# Substitutions in a nanobody against a Methanosarcina acetivorans cell surface lipoprotein

This site on a cell surface lipoprotein from Methanosarcina acetivorans sets aromatic and aliphatic side chains beside lysines, arginines and exposed backbone. A binder must cover the nonpolar surface while satisfying the polar groups it shields from water.

Target: MIRRSLFYPETLELKNGETLVWKNLNRPKQSFTLVSEEGLFDDQVIAYGKSFSYTFDKAGDYNFKLEEIPDAELIVIVN

Starting nanobody: QVKLEESGGGLVQAGGSLRLSCAASERTLADYHMAWFRQAPGAEREFVAVIDWDGDVTYYADSVKGRFTISRDNAKVTVYLQMNNLKREDTAVYFCAVTGDGIQLLVPQNYDYWGQGTQVTVSS

Predicted starting complex, target first:
Amino acid sequence: MIRRSLFYPETLELKNGETLVWKNLNRPKQSFTLVSEEGLFDDQVIAYGKSFSYTFDKAGDYNFKLEEIPDAELIVIVN
Amino acid sequence: QVKLEESGGGLVQAGGSLRLSCAASERTLADYHMAWFRQAPGAEREFVAVIDWDGDVTYYADSVKGRFTISRDNAKVTVYLQMNNLKREDTAVYFCAVTGDGIQLLVPQNYDYWGQGTQVTVSS
Repeated sequence: MIRRSLFYPETLELKNGETLVWKNLNRPKQSFTLVSEEGLFDDQVIAYGKSFSYTFDKAGDYNFKLEEIPDAELIVIVN
Repeated sequence: QVKLEESGGGLVQAGGSLRLSCAASERTLADYHMAWFRQAPGAEREFVAVIDWDGDVTYYADSVKGRFTISRDNAKVTVYLQMNNLKREDTAVYFCAVTGDGIQLLVPQNYDYWGQGTQVTVSS
């Protein structure tokens, strides 16, 4: 069964030095504002079909959300 | 049961080309985004390319940009990867995968269904 949640997975483990890419392929088409709760970067507006990349250079737990969707949360655990 | 079947792999000389295909067993998969990943021996599975459900939007890993082209034929529920100017570094098992809507994380964990893979070997 294919999932339809905005973030999937909701928890992701990465190694220090890895790059994560967010690509907006949501339907219906709309822009989302990606927010780093720890302030890793300024808010990023990602239009449909566009992407944002970030390279994690410090171990830790990092929380992300979408301003437009209060329940969408992502935790990235960098080891 | 959803099945993805890759084909088109093989042995090719550096500088050569191959075209991979991935056919889905269920027509409902024509409504999903599709991607290619690859895994070299001893390495983690890495993102190669993704194409959205209607074929309008693509994204490529930097290592393949300009050399690989992802495309799809929704009537056949099939995704393709045209690989040109192949390099030894492209040697890997190539997997197709599908995922639904949302903000895509371009990592293997974002994808719901996977093929069994097809081997691509680039010789000097």

All structures and changes in binding described here come from computation, not experiment. Numbering is sequential along each chain and follows no antibody scheme.

Initially, the binder's third variable loop, CDR3, pairs with target backbone and covers the nonpolar surface around target Trp22, while binder Asp31 and Asp101 form salt bridges with target Arg4 and Arg27. Each design is compared with its parent, the leading design at that point, and its substitutions are kept only if it improves on that parent.

1. Glycine in place of Leu106 comes with phenylalanine in place of Asn110 and glutamate in place of Asp112. Leu106 lies against target Val21 and Lys23, Asn110 grazes Tyr8 and Pro9, and Asp112 touches Ile2. In short, predicted binding is much worse. Phe110 reaches target Phe7 and Tyr8, but positions 106 and 112 disengage, and the lost packing and backbone pairing probably outweigh that gain.

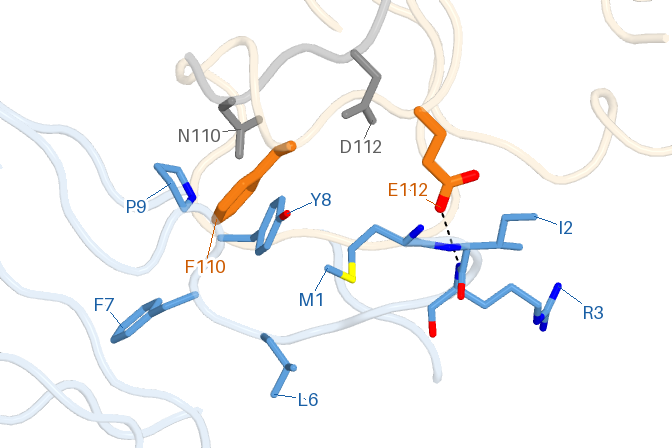
Phenylalanine in place of Asn110 and glutamate in place of Asp112 near target Ile2, Phe7 and Tyr8, with old side chains gray, new ones orange and target residues blue. Each close-up shows one of several predicted models, with close polar atoms joined by dashes; the text goes by what most predictions agree on, which may be fewer bonds.

2. Tyrosine in place of Trp53 accompanies valine in place of Leu105. Trp53 contacts target Arg27, and Leu105 contacts Leu20, Trp22 and Leu74. Modelled binding is stronger, and this design becomes the parent. Tyr53 adds target Lys29, Val105 moves to Lys23 and Leu25, and binder Gln104 turns toward Phe7 and Tyr8. The rearranged loop may fit better, although neither substitution is isolated.

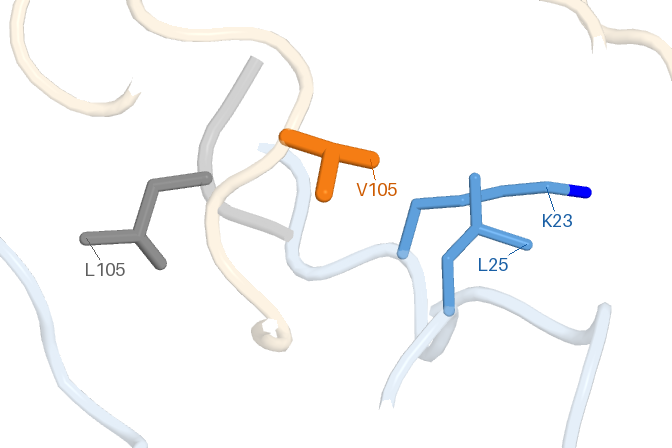
Valine in place of Leu105 near target Lys23 and Leu25, with the old binder overlaid on the new pose.

3. Serines in place of Asp52 and Thr99 join asparagine in place of Gln104. The old residues hydrogen-bond to target Tyr48, Arg4 and the Tyr8–Pro9 backbone, respectively. Relative to the parent, this is predicted to be a poorer binder. Asn104 finds target Phe7 and Trp22, but neither serine keeps its predecessor's hydrogen bond, a plausible cost.

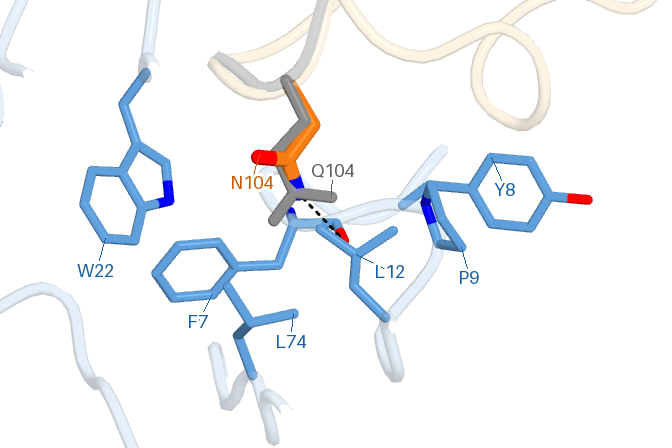
Asparagine in place of Gln104 near target Phe7, Tyr8 and Trp22.

4. Asparagine in place of Tyr59 accompanies methionine in place of Gly102. Tyr59 covers target Val21 and Lys23, and Gly102 pairs with the backbone of Leu25 and Asn26. Computed binding to the target is much worse. Asn59 loses Val21, and Met102 loses the bonds to Asn26, suggesting that this turn has little room for a side chain.

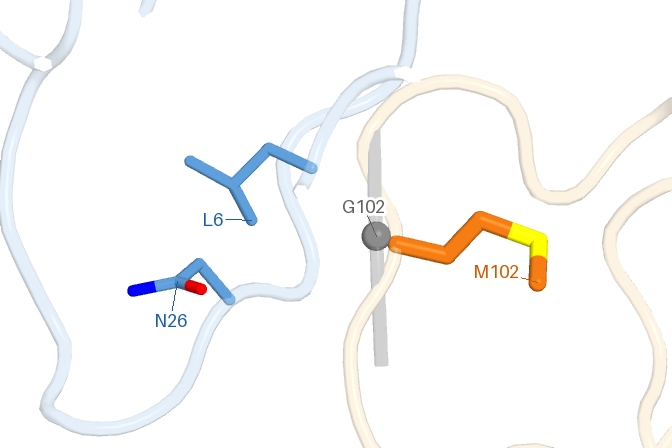
Methionine in place of Gly102 near target Leu6 and Asn26.

5. Valine in place of Ile103 comes with isoleucine in place of Asn110. Ile103 sits among target Trp22, Phe32 and Leu66, while Asn110 hydrogen-bonds to Arg4 and Tyr8. The prediction, in brief, is far worse binding. Val103 no longer reaches Leu6, Trp22 or Leu66 and probably underfills the pocket, while Ile110 gives up the bond to Tyr8.

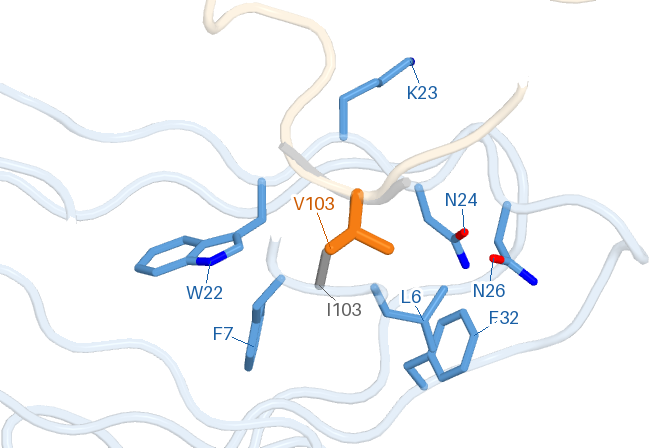
Valine in place of Ile103 near target Phe7, Trp22 and Phe32.

6. This design has threonine in place of Asp52, glycine in place of Thr58 and phenylalanine in place of Val105. Asp52 bonds to target Tyr48, Thr58 skims Lys23, and Val105 contacts Lys23 and Leu25. Binding is expected to be much weaker. Phe105 spreads across the target's nonpolar surface, but the Tyr48 bond disappears and Gly58 may loosen CDR2. Broader contact apparently does not compensate.

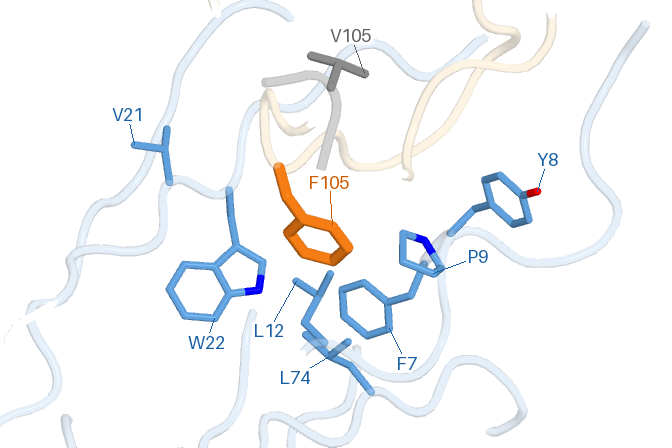
Phenylalanine in place of Val105 near target Phe7, Leu12 and Trp22, with the old binder overlaid on the new pose.

7. Valine in place of Gln104 accompanies threonine in place of Val107. Gln104 bonds to the target backbone at Tyr8 and Pro9, and Val107 rests on Leu12. The pair makes a poorer predicted binder than the parent. Val104 shifts to target Lys23 and Leu25, and Thr107 nearly leaves Leu12, perhaps because its hydroxyl suits that nonpolar patch poorly.

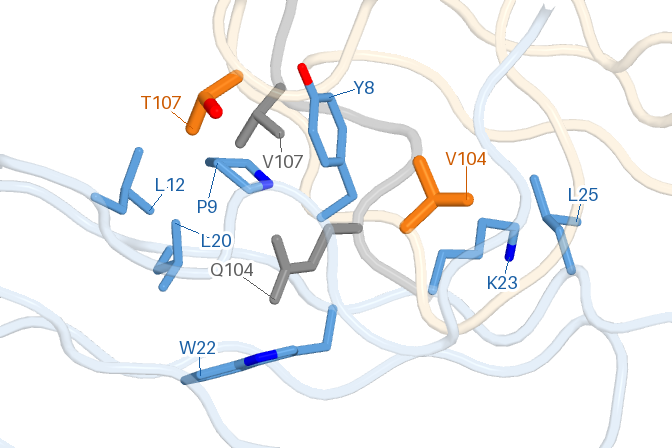
Valine in place of Gln104 and threonine in place of Val107 near target Leu12, Lys23 and Leu25.

8. Lysine in place of Leu106 joins aspartate in place of Gln109. Leu106 covers target Val21 and Lys23, and Gln109 touches Pro9. Under these substitutions, modelled binding is far worse. Lys106 loses target Lys23, possibly through charge repulsion, and Asp109 holds a charge against nonpolar Pro9.

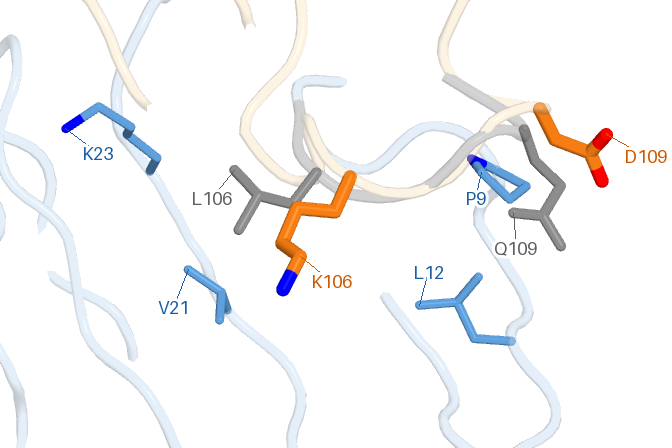
Lysine in place of Leu106 and aspartate in place of Gln109 near target Pro9, Val21 and Lys23.

9. This design has glutamate in place of Asp54, glycine in place of Gln104 and serine in place of Asn110. Asp54 scarcely reaches target Lys29, while the other two bond to Tyr8's backbone. In short, predicted binding is better, making this the new parent. Glu54 forms a salt bridge with target Lys29, Gly104 pairs with Lys23, and Ser110 rests on Tyr8. Binder Gly100 and Ile103 gain backbone bonds to Tyr8, so smaller residues may let CDR3 settle closer. A bridge to Lys29 also appears in several rejected designs, so it is no guarantee of improvement.

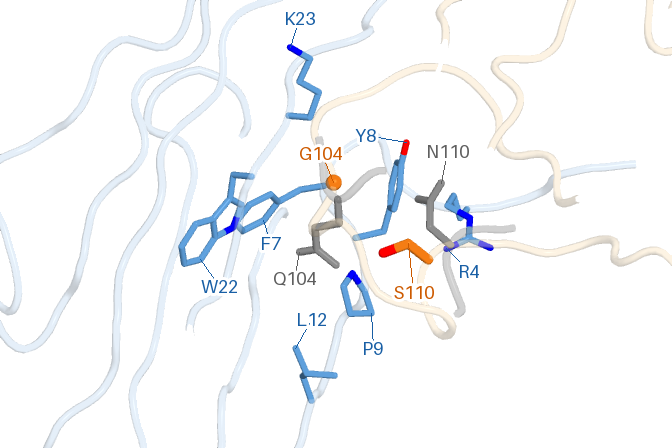
Glycine in place of Gln104 and serine in place of Asn110 near target Tyr8 and Lys23.

10. Threonine in place of Val57 accompanies leucine in place of Asp112. The old residues touch target Gly49 and Ile2, respectively. Computed binding is stronger, and both substitutions pass into the parent. Thr57 hydrogen-bonds to target Lys23 and the Gly49 backbone, while Leu112 lies against Arg4. Adding a hydroxyl without extra bulk plausibly helps, though Leu112 may share the credit.

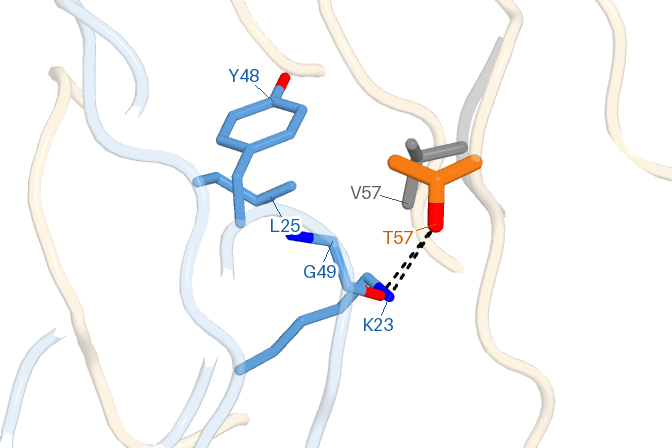
Threonine in place of Val57 near target Lys23 and Gly49.

11. Methionine in place of Gly104 joins isoleucine in place of Ser110. Gly104 pairs with target Lys23, and Ser110 touches Tyr8. Against the parent, this is predicted to be a much poorer binder. Both contacts persist, but binder Thr99 and Gly100 lose their contacts with target Tyr8, suggesting that the added bulk displaces the loop.

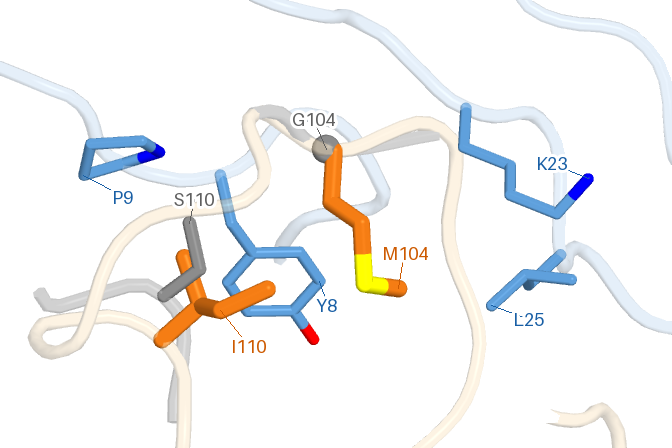
Methionine in place of Gly104 and isoleucine in place of Ser110 near target Tyr8 and Lys23.

12. Threonine in place of binder Tyr32 accompanies tyrosine in place of Ile103. Tyr32 has no lasting contact, whereas Ile103 fills the pocket by target Phe32. Expected binding to the target is far worse. Thr32 stays uninvolved, and Tyr103 gains target Phe7 but loses Trp22, Asn24, Ile46 and the pairing with Tyr8. Its ring is probably the wrong shape for this pocket.

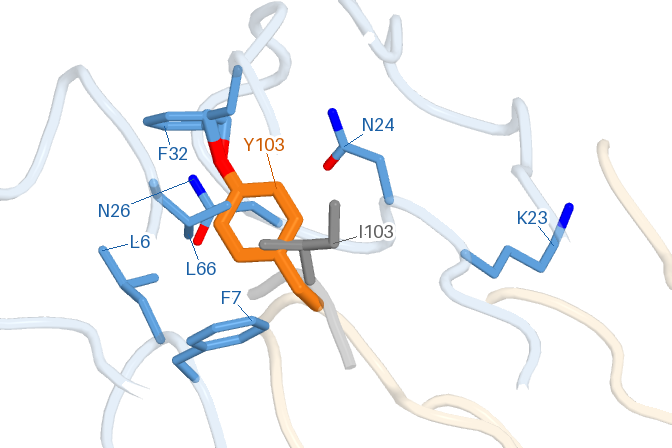
Tyrosine in place of Ile103 near target Phe7, Phe32 and Leu66.

13. This design has leucine in place of Gly104, glycine in place of Leu106 and asparagine in place of Ser110. The first two positions pair with target Lys23 and Val21, and the third touches Tyr8. The prediction, in brief, is much worse binding. Leu104 turns toward target Trp22, Asn110 bonds to Tyr8, and Gly106 detaches. As in design 1, losing Leu106 probably removes an anchor.

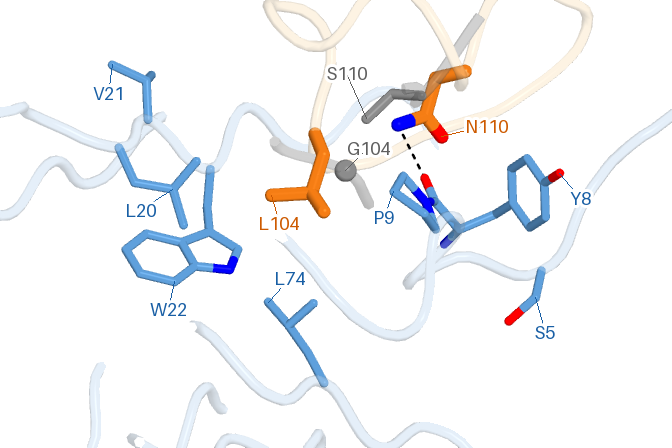
Leucine in place of Gly104 and asparagine in place of Ser110 near target Tyr8, Leu20 and Trp22.

14. Tryptophan in place of Tyr53 comes with valine in place of Thr57 and isoleucine in place of Leu106. Tyr53 contacts target Arg27, Thr57 bonds to Lys23 and Gly49, and Leu106 covers Val21 and Lys23. Modelled binding is weaker. Trp53 and Ile106 keep the same partners, so the hydrogen bonds that Val57 cannot make are the likeliest cost.

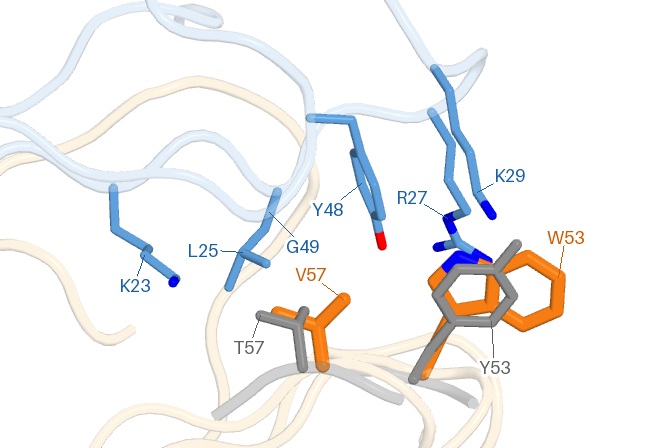
Valine in place of Thr57 and tryptophan in place of Tyr53 near target Lys23, Arg27 and Gly49.

15. This design has isoleucine in place of Gly104, threonine in place of Val105 and arginine in place of Tyr113. Gly104 pairs with target Lys23, Val105 contacts Tyr8, Pro9, Leu20 and Trp22, and Tyr113 has no stable partner. The result is a poorer predicted binder than the parent. Ile104 adds packing, Thr105 adds a bond to target Tyr8 but loses Pro9, and Arg113 stays free. Binder Gly100 and Gly102 lose hydrogen bonds, again suggesting a displaced loop.

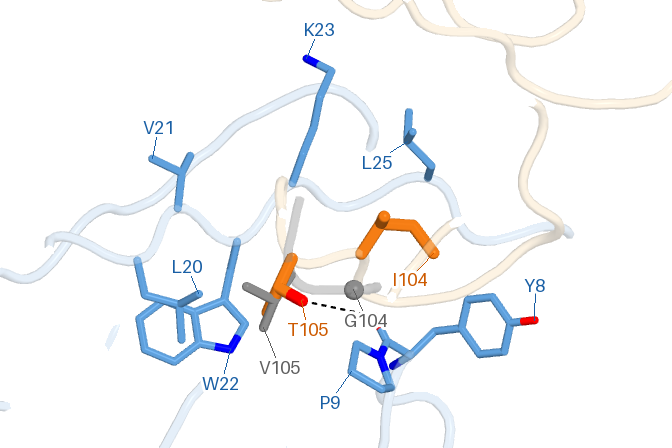
Isoleucine in place of Gly104 and threonine in place of Val105 near target Tyr8, Trp22 and Leu25.

16. Tryptophan in place of Tyr53 accompanies asparagine in place of Ser110. The old residues rest on target Arg27 and Tyr8, respectively. Under these substitutions, computed binding is much worse. Trp53 adds target Tyr48 and Asn110 bonds to Tyr8, yet binder Thr99 and Gly100 lose their hold on Tyr8. The contacts do not fully explain so large a decline.

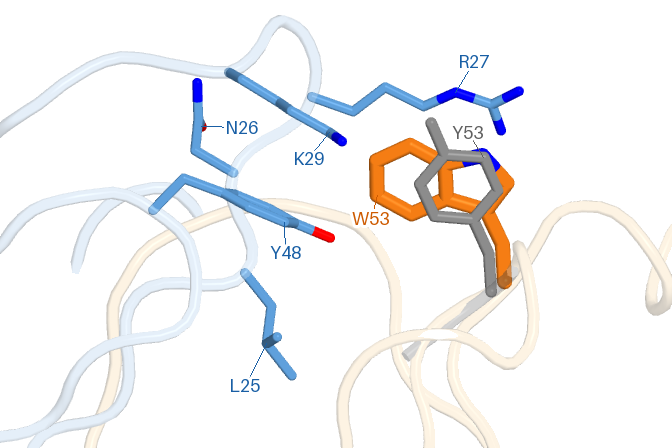
Tryptophan in place of Tyr53 near target Arg27, Lys29 and Tyr48.

Design 10 is the best overall, with predicted binding far better than that of the starting nanobody. It carries Tyr53 and Val105 from design 2, Glu54, Gly104 and Ser110 from design 9, and its own Thr57 and Leu112.

Final nanobody: QVKLEESGGGLVQAGGSLRLSCAASERTLADYHMAWFRQAPGAEREFVAVIDYEGDTTYYADSVKGRFTISRDNAKVTVYLQMNNLKREDTAVYFCAVTGDGIGVLVPQSYLYWGQGTQVTVSS

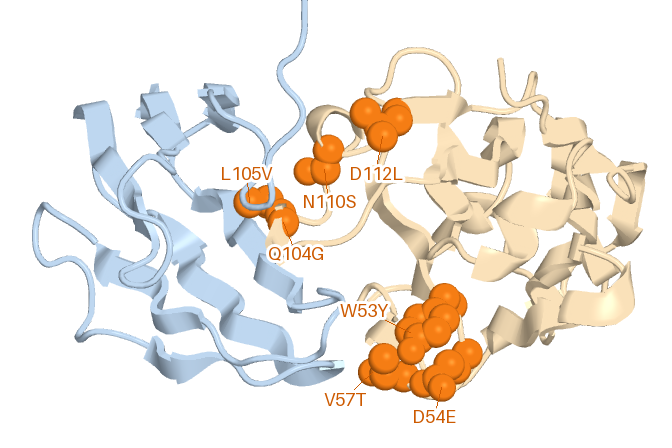
The final complex, with the target pale blue, the binder pale orange and side chains that differ from the start as orange spheres.

Because every design combines substitutions, preferences at single positions are inferences. The predictions favor a CDR3 that pairs closely with the target backbone, with glycine at binder positions 102 and 104 and a small serine at 110. They favor aliphatic side chains of matching size along this loop: Ile103 in the pocket of target Trp22, Phe32, Ile46 and Leu66, Val105 against Leu20 and Trp22, Leu106 over Val21 and Lys23, and Val107 on Leu12.

Around this core, they favor acidic binder residues facing basic target ones, with Glu54 at Lys29 and Asp101 at Arg27. Binder Asp52 and Thr57 supply hydrogen bonds, and Tyr53 and Tyr59 supply aromatic cover. The predictions disfavor resizing Ile103, adding bulk at 102, 104 or 110, truncating or charging Leu106, and gaining side-chain contact at the expense of the loop's backbone hydrogen bonds.